The target is a plasmid stabilization system protein from Planctomycetia: MGLQLRILPRAEHDAQAINDYLYQRTAEGAQRWWLAFEAAVALAAELPQACGLAPEGEATPFEVRQFLFKTRRGRTYRGLFVTVGDELRVLRVRGPGQPPLSEDELA

The starting binder is a nanobody (VHH): QVQLVESGGGLVQPRGSLRLSCAASGFTLSRAVTSWYRQAPGKEREMVSTIGSLLGITNYSDSVKGRFTISRDNAKNTVYLHMNSLKPEDTAVYYCNALRRDDYPWGQGTQVTVSS

Predicted structure:
Amino acid sequence: MGLQLRILPRAEHDAQAINDYLYQRTAEGAQRWWLAFEAAVALAAELPQACGLAPEGEATPFEVRQFLFKTRRGRTYRGLFVTVGDELRVLRVRGPGQPPLSEDELA
Amino acid sequence: QVQLVESGGGLVQPRGSLRLSCAASGFTLSRAVTSWYRQAPGKEREMVSTIGSLLGITNYSDSVKGRFTISRDNAKNTVYLHMNSLKPEDTAVYYCNALRRDDYPWGQGTQVTVSS
Repeated sequence: MGLQLRILPRAEHDAQAINDYLYQRTAEGAQRWWLAFEAAVALAAELPQACGLAPEGEATPFEVRQFLFKTRRGRTYRGLFVTVGDELRVLRVRGPGQPPLSEDELA
Repeated sequence: QVQLVESGGGLVQPRGSLRLSCAASGFTLSRAVTSWYRQAPGKEREMVSTIGSLLGITNYSDSVKGRFTISRDNAKNTVYLHMNSLKPEDTAVYYCNALRRDDYPWGQGTQVTVSS
């Protein structure tokens, strides 16, 4: 029943950069972040309509949604996605407190 | 029983290659975040590479980028570390672990020794 997952190159790079940053503090923390991220993507693919609209979508002609997830310490991350046919496409991954992206940063 | 078993270590010449294996039993690696770590004598254990569960995204430490490749064979429930262009500083005991929701099993390790 869930959508097919597709992570776009910018989102993959975002995830790798976050992981690199967290690894500098603790290897286990970086690995737990990765698990949390993938669990959140899986849930979004099962229930995309339960995910809220992203503020970035206000500047675009298409619906951009976000899934939220936390690490153990409660820092909130956002994954930005669109649905296209039977695919969920992850556009970007945002760290805590990062401002909304412009339209050019979504593509 | 949940278990990880590393194999494939050994003695190798500089610029040589090795493939390490991490075979899982009692759970599926496609549902775990699997990482390779290494520990050289007198040093702290460090992460070498990781592979995600669902999306299969890979990441590498700077010291191995371009030389090592992590991969997973779901049919064999095994994660590999393909090591090329080996250097003496790659000498270490290599460990795999798999992070699951509330479980963090580690293997026993396999020795890699790079010498001329």

The site is mostly helical. Target Gln31, Trp34, Leu35 and Glu38 run along its middle, with polar Gln16, Asn19 and Asp20 alongside and a hydrophobic patch formed by Val41, Ala42 and strand residues Leu5 and Ile7. The nanobody's CDR2 covers Glu38 and that patch, while CDR1 and CDR3 gather around Gln31. Numbering is sequential along each chain, not by an antibody scheme. All structures and outcomes here are predicted, not measured. Each mutant is built on, and compared with, the best design so far, called the template.

Ser53→Trp is predicted to boost binding. This CDR2 serine hydrogen-bonds to target Glu38 through both backbone and side chain. Tryptophan keeps the backbone bond and lays its ring against the glutamate, while binder Leu54 gains contact with target Val41. The added burial probably outweighs the lost hydrogen bond. This becomes the template.

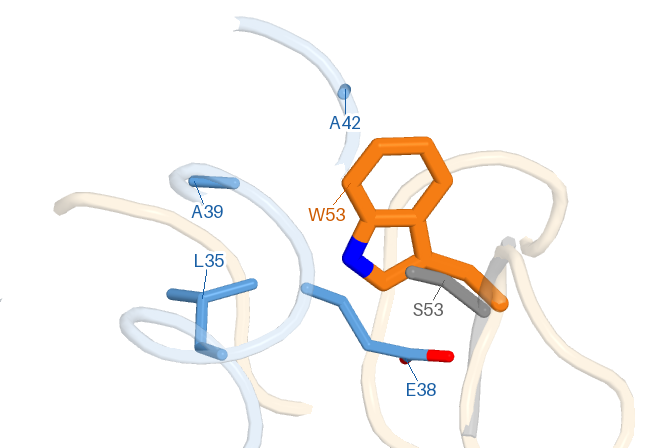
Ser53→Trp near target Leu35 and Glu38, with the old side chain gray, the new one orange and target residues blue. These views use one predicted model apiece and draw its polar contacts as dashes; the text counts only contacts that most of the models share.

Leu99→Ser/Tyr104→Trp makes the modelled interaction much weaker. In CDR3, Leu99 rests on target Gln31, Arg32 and Leu35, and Tyr104 hydrogen-bonds to Gln31. Serine only grazes Leu35 and tryptophan finds no lasting partner, so either loss could be responsible.

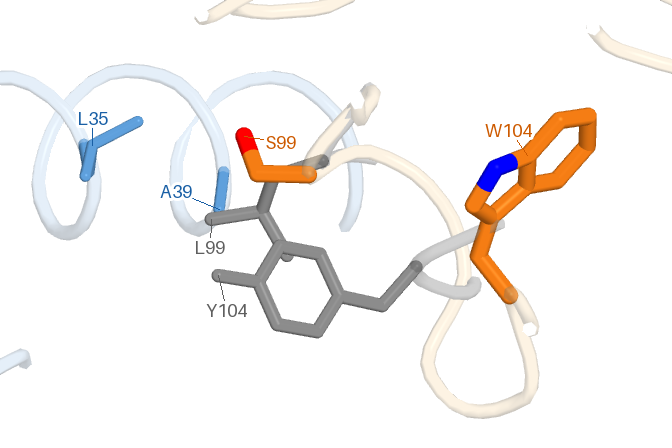
Leu99→Ser/Tyr104→Trp near target Leu35 and Ala39, with the old binder overlaid on the new pose.

Gly52→Tyr/Trp53→Tyr ranks far worse. Where glycine merely brushes target Trp34 and Glu38, Tyr52 reaches Asn19, Gln31 and Trp34. The pose shifts, the backbone bond from position 53 moves to target Trp34, and binder Val33 loses much of its grip. The ring at 52 may be prying the surfaces apart.

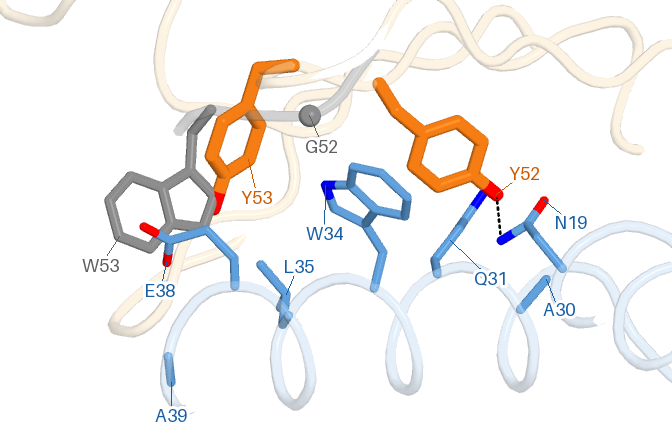
Gly52→Tyr/Trp53→Tyr among target Asn19, Gln31, Trp34 and Glu38.

Ser35→Gln/Gly52→Tyr is predicted to impair binding severely. In the template, CDR1's Ser35 hydrogen-bonds to target Gln31. Enlarging both small residues plausibly crowds the interface, but the mutant cannot be placed reliably enough to tell.

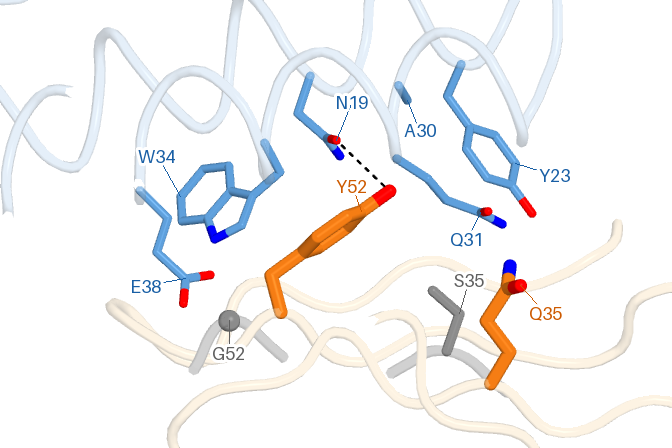
Ser35→Gln/Gly52→Tyr with target Tyr23, Gln31 and Trp34.

With Gly56→Gln/Leu99→Glu, predicted binding is far weaker. The nanobody docks differently, and Gln56 replaces a marginal touch on target Glu38 with no stable contact. Glu99 only skims target Leu35, suggesting that a charged group is a poor substitute for leucine's hydrophobic surface.

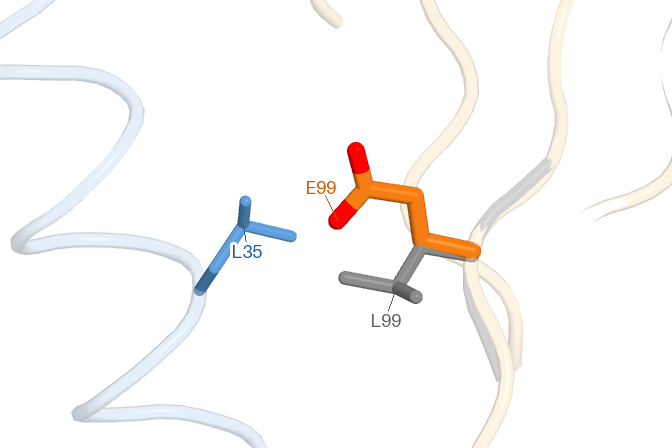
Leu99→Glu beside target Leu35, with the old binder overlaid on the new pose.

Ile57→Phe is predicted to diminish binding. This CDR2 isoleucine sits among target Ile7, Glu12, Gln16 and Trp34. The ring trades Ile7 and Gln16 for Ala15 and Phe37, and binder Leu55 loses target Val41, so the extra bulk seems to disturb the packing of this version of the loop.

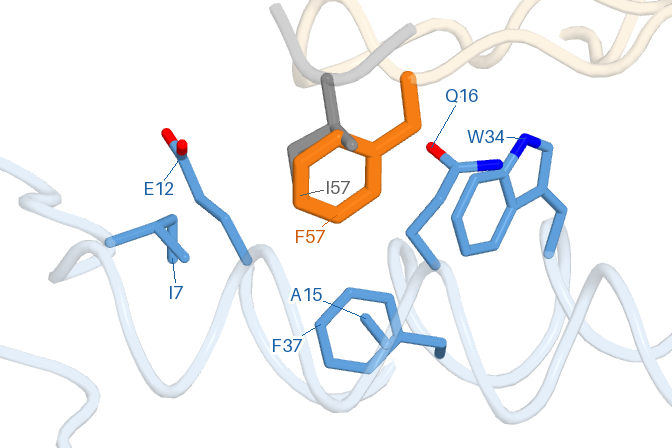
Ile57→Phe among target Ile7, Glu12, Ala15 and Trp34.

Gly52→Ser leaves predicted binding about the same. Serine settles against target Trp34 and hydrogen-bonds to Glu38, but binder Leu55 slips off target Leu5, Phe37 and Val41. Gains and losses may cancel, and the template stays.

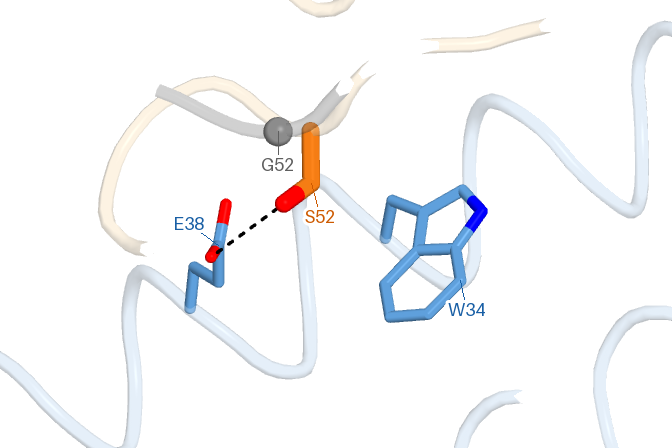
Gly52→Ser beside target Trp34 and Glu38.

Ile57→Asp/Arg100→Ser ranks far worse, and no dependable pose emerges. Binder Arg100 has hardly any contact to lose, so suspicion falls on Asp57, which would put a carboxylate into a partly hydrophobic spot beside target Glu12.

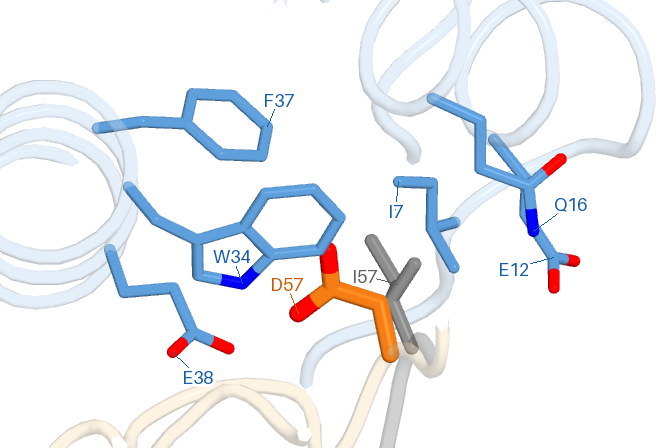
Ile57→Asp overlaid on the earlier pose, near target Ile7, Glu12 and Trp34.

Gly52→Ser/Arg101→Asp is predicted to improve binding. Ser52 again engages target Trp34 and Glu38, but since it is neutral alone, Asp101 appears to make the difference. Both arginine and aspartate at this CDR3 position only brush target Arg32 and Leu35, so direct contacts don't explain the gain; relief of charge repulsion with Arg32 might. Both mutations join Trp53 in the template.

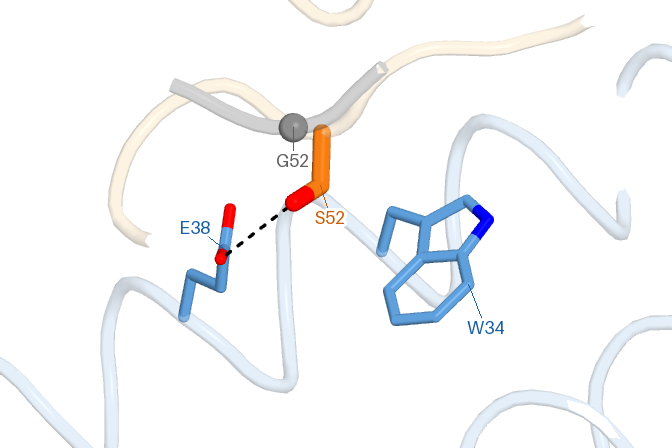
Gly52→Ser with target Trp34 and Glu38.

The modelled interaction gets much weaker with Ile57→Leu/Asn59→Leu. Leu57 keeps broadly similar packing, but binder Asn59's hydrogen bonds to target Asp20 and the Gln16 backbone disappear. Leu59 instead lies against Asn19 and Asp20, probably covering polar groups it cannot satisfy.

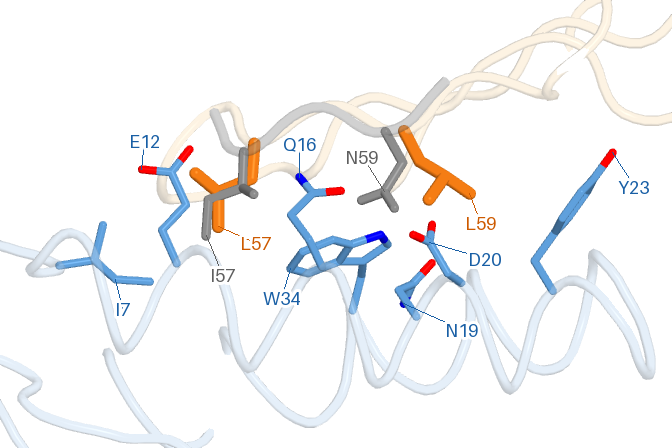
Ile57→Leu/Asn59→Leu near target Gln16, Asn19, Asp20 and Trp34.

Leu55→Trp ranks level with the template and is not kept. Leucine touches target Leu5, Ile7 and Glu38; tryptophan adds Arg6, Phe37, Val41 and a hydrogen bond to the Leu5 backbone. Losses nearby, such as binder Leu54 leaving target Ala42, may offset the wider footprint.

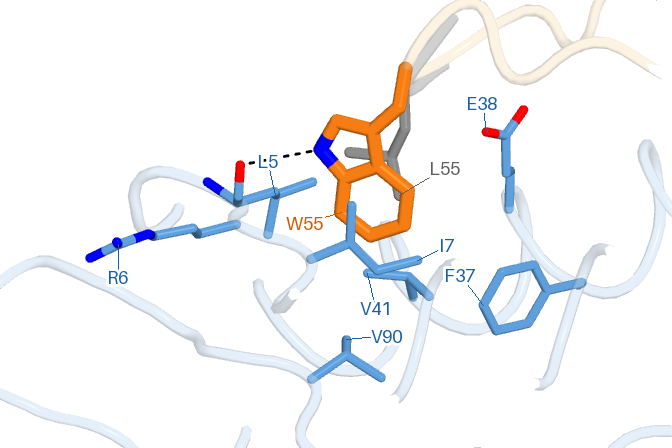
Leu55→Trp against target Leu5, Arg6, Ile7, Phe37 and Val41.

Leu54→Arg/Asn59→Lys is predicted to diminish binding sharply. Arg54 gives up leucine's packing against target Glu38 and Val41, and Lys59 exchanges asparagine's hydrogen bonds for a salt bridge to target Asp20. That charge pair apparently cannot repay the lost fit.

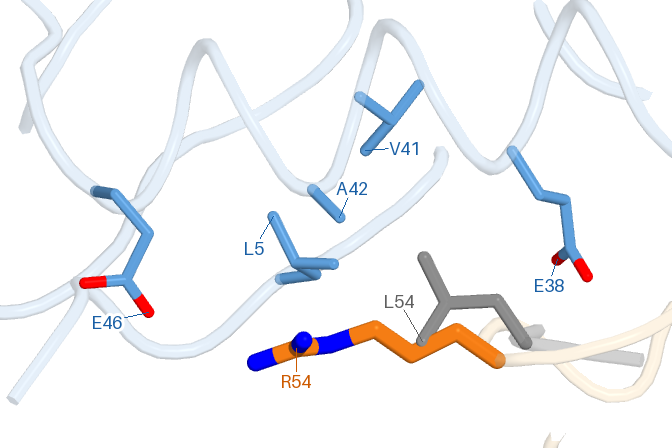
Leu54→Arg near target Leu5, Val41 and Ala42.

For Leu54→Arg/Leu55→Arg, predicted binding is far weaker. The two leucines cover the patch around target Leu5, Ile7 and Val41, where burying adjacent positive charges would likely be costly. The mutant's pose is too uncertain to interpret.

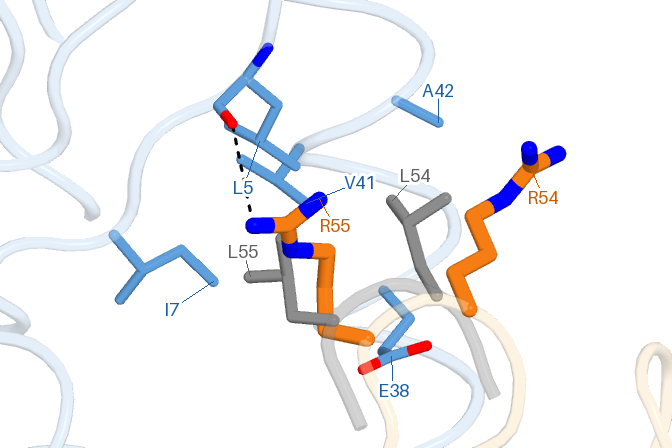
Leu54→Arg/Leu55→Arg with target Leu5, Ile7 and Val41.

Leu54→Asn/Asp101→Phe ranks far worse. Asn54 retains the backbone bond to target Glu38 but none of leucine's packing, while Phe101 gains target Leu35 and Ala39. Uncovering the hydrophobic patch is a likely cause, though removing Asp101 may contribute.

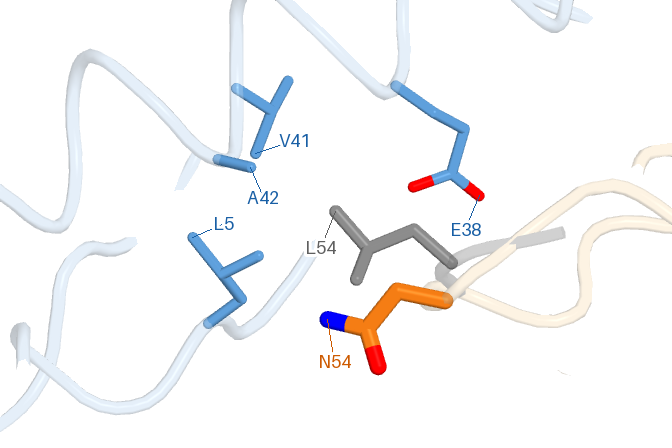
Leu54→Asn near target Leu5, Glu38, Val41 and Ala42.

Trp53→Ala/Ile57→Leu is predicted to impair binding. Alanine preserves the backbone bond but cannot cover target Leu35 and Glu38, and binder Leu54 loses target Val41. This fits a packing role for Trp53, although Leu57 also lets go of target Gln16.

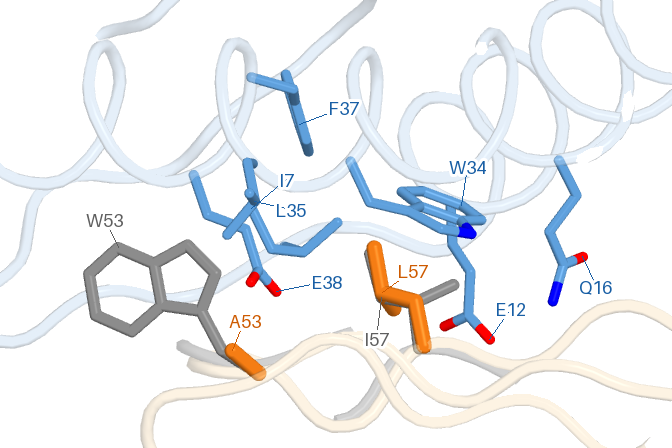
Trp53→Ala/Ile57→Leu with target Gln16, Trp34, Leu35 and Glu38.

Ser52→Tyr makes the modelled interaction much weaker. The ring reaches target Asn19 and Gln31, but serine's bond to Glu38 is gone, and binder Val33 loses its backbone bond to target Gln31 and its contact with Trp34. Tyrosine alone does the damage here, presumably because the space is too tight.

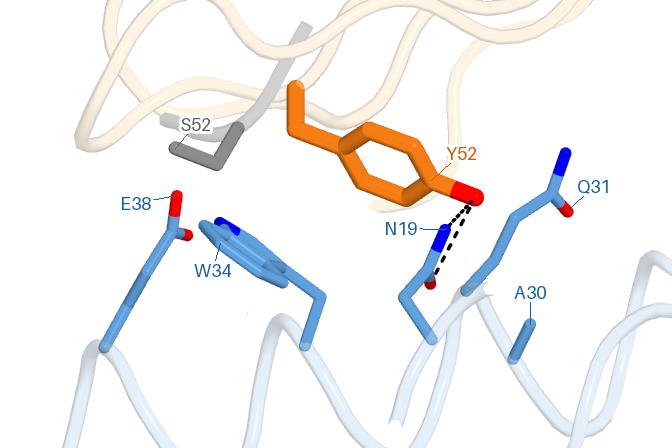
Ser52→Tyr among target Asn19, Gln31, Trp34 and Glu38.

With Leu55→Phe/Ile57→Phe, predicted binding is stronger. Phe55 adds target Val41 to leucine's contacts, and Phe57 trades target Gln16 for Ile7 and Ala15. Binder Asn59 gains hydrogen bonds to target Asn19 and Trp34, though framework Tyr37 loses its contacts. Since Phe57 alone ranks worse on an earlier template, its effect may depend on neighbors such as Phe55. Both mutations enter the template.

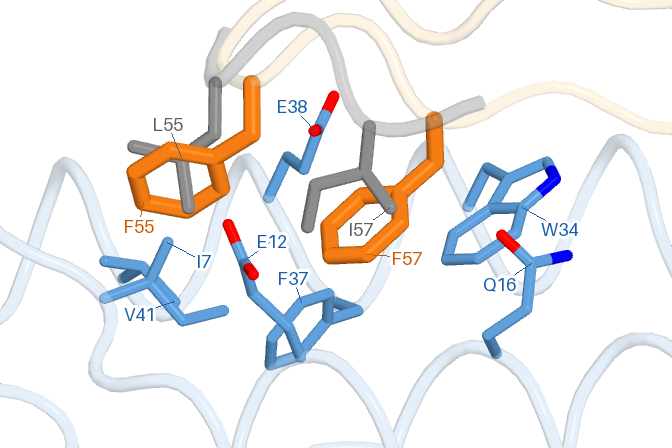
Leu55→Phe/Ile57→Phe against target Ile7, Glu12, Trp34 and Val41.

Leu99→Tyr makes no clear difference to predicted binding and is not adopted. Tyrosine covers target Gln31, Arg32 and Leu35 just as leucine does, suggesting that either offers enough nonpolar surface.

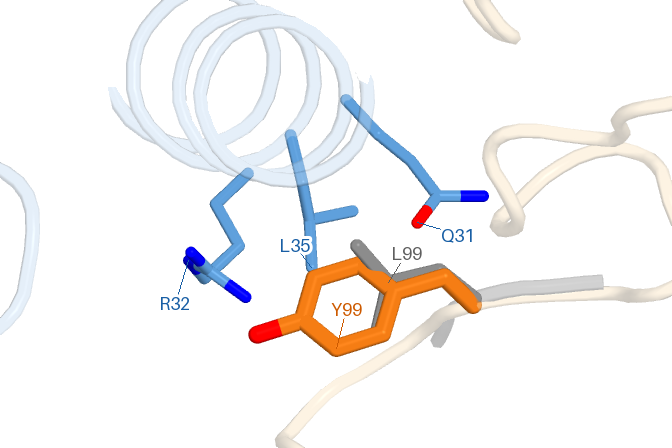
Leu99→Tyr beside target Gln31, Arg32 and Leu35.

Phe55→Arg ranks about the same. Arginine leaves target Leu5 and Val41 but keeps Ile7 and the backbone bond to Glu38, and its new salt bridge with Glu12 may compensate. The template retains Phe55.

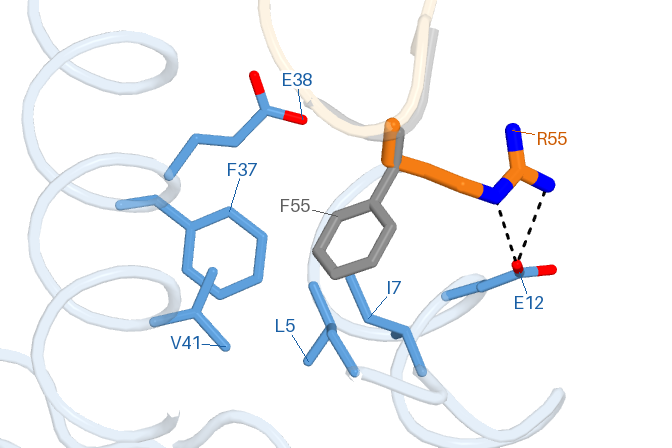
Phe55→Arg near target Ile7, Glu12 and Glu38.

The best design carries Gly52→Ser/Ser53→Trp/Leu55→Phe/Ile57→Phe/Arg101→Asp, ranks far better than the start and has a confidently predicted interface: QVQLVESGGGLVQPRGSLRLSCAASGFTLSRAVTSWYRQAPGKEREMVSTISWLFGFTNYSDSVKGRFTISRDNAKNTVYLHMNSLKPEDTAVYYCNALRDDDYPWGQGTQVTVSS

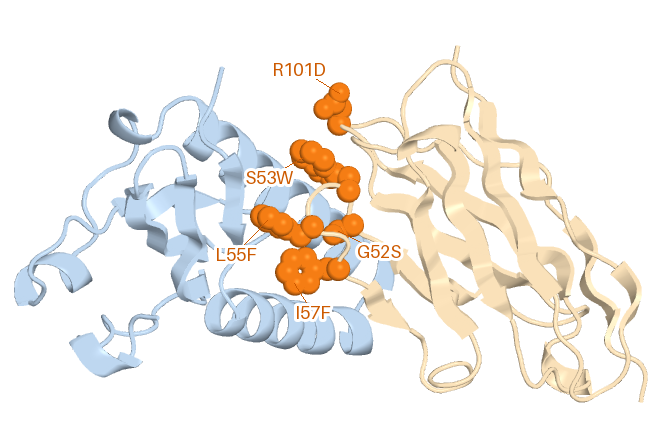
The final complex, with the target pale blue, the binder pale orange and side chains changed from the start as orange spheres.

The predictions favor a CDR2 whose backbone at 53 to 55 grips target Glu38 while its side chains cover the surrounding surface. That means a small residue at 52, tryptophan at 53, leucine at 54 and a hydrophobic residue at 57, best as phenylalanine paired with Phe55. Position 55 is forgiving, accepting tryptophan or, with Leu54 intact, arginine.

Elsewhere they favor binder Asn59 for hydrogen bonding around target Asp20, binder Ser35 and Asn97 as partners for target Gln31, and binder Val33 and Met47 for packing, although 33, 47 and 97 go untested. Leucine or tyrosine suits 99, and aspartate is preferred to arginine at 101. The clearest thing to avoid is tyrosine at 52. Polar or charged replacements at 54, 57 or 99 and loss of Asn59 also look unfavorable, though that evidence comes entirely from double mutants.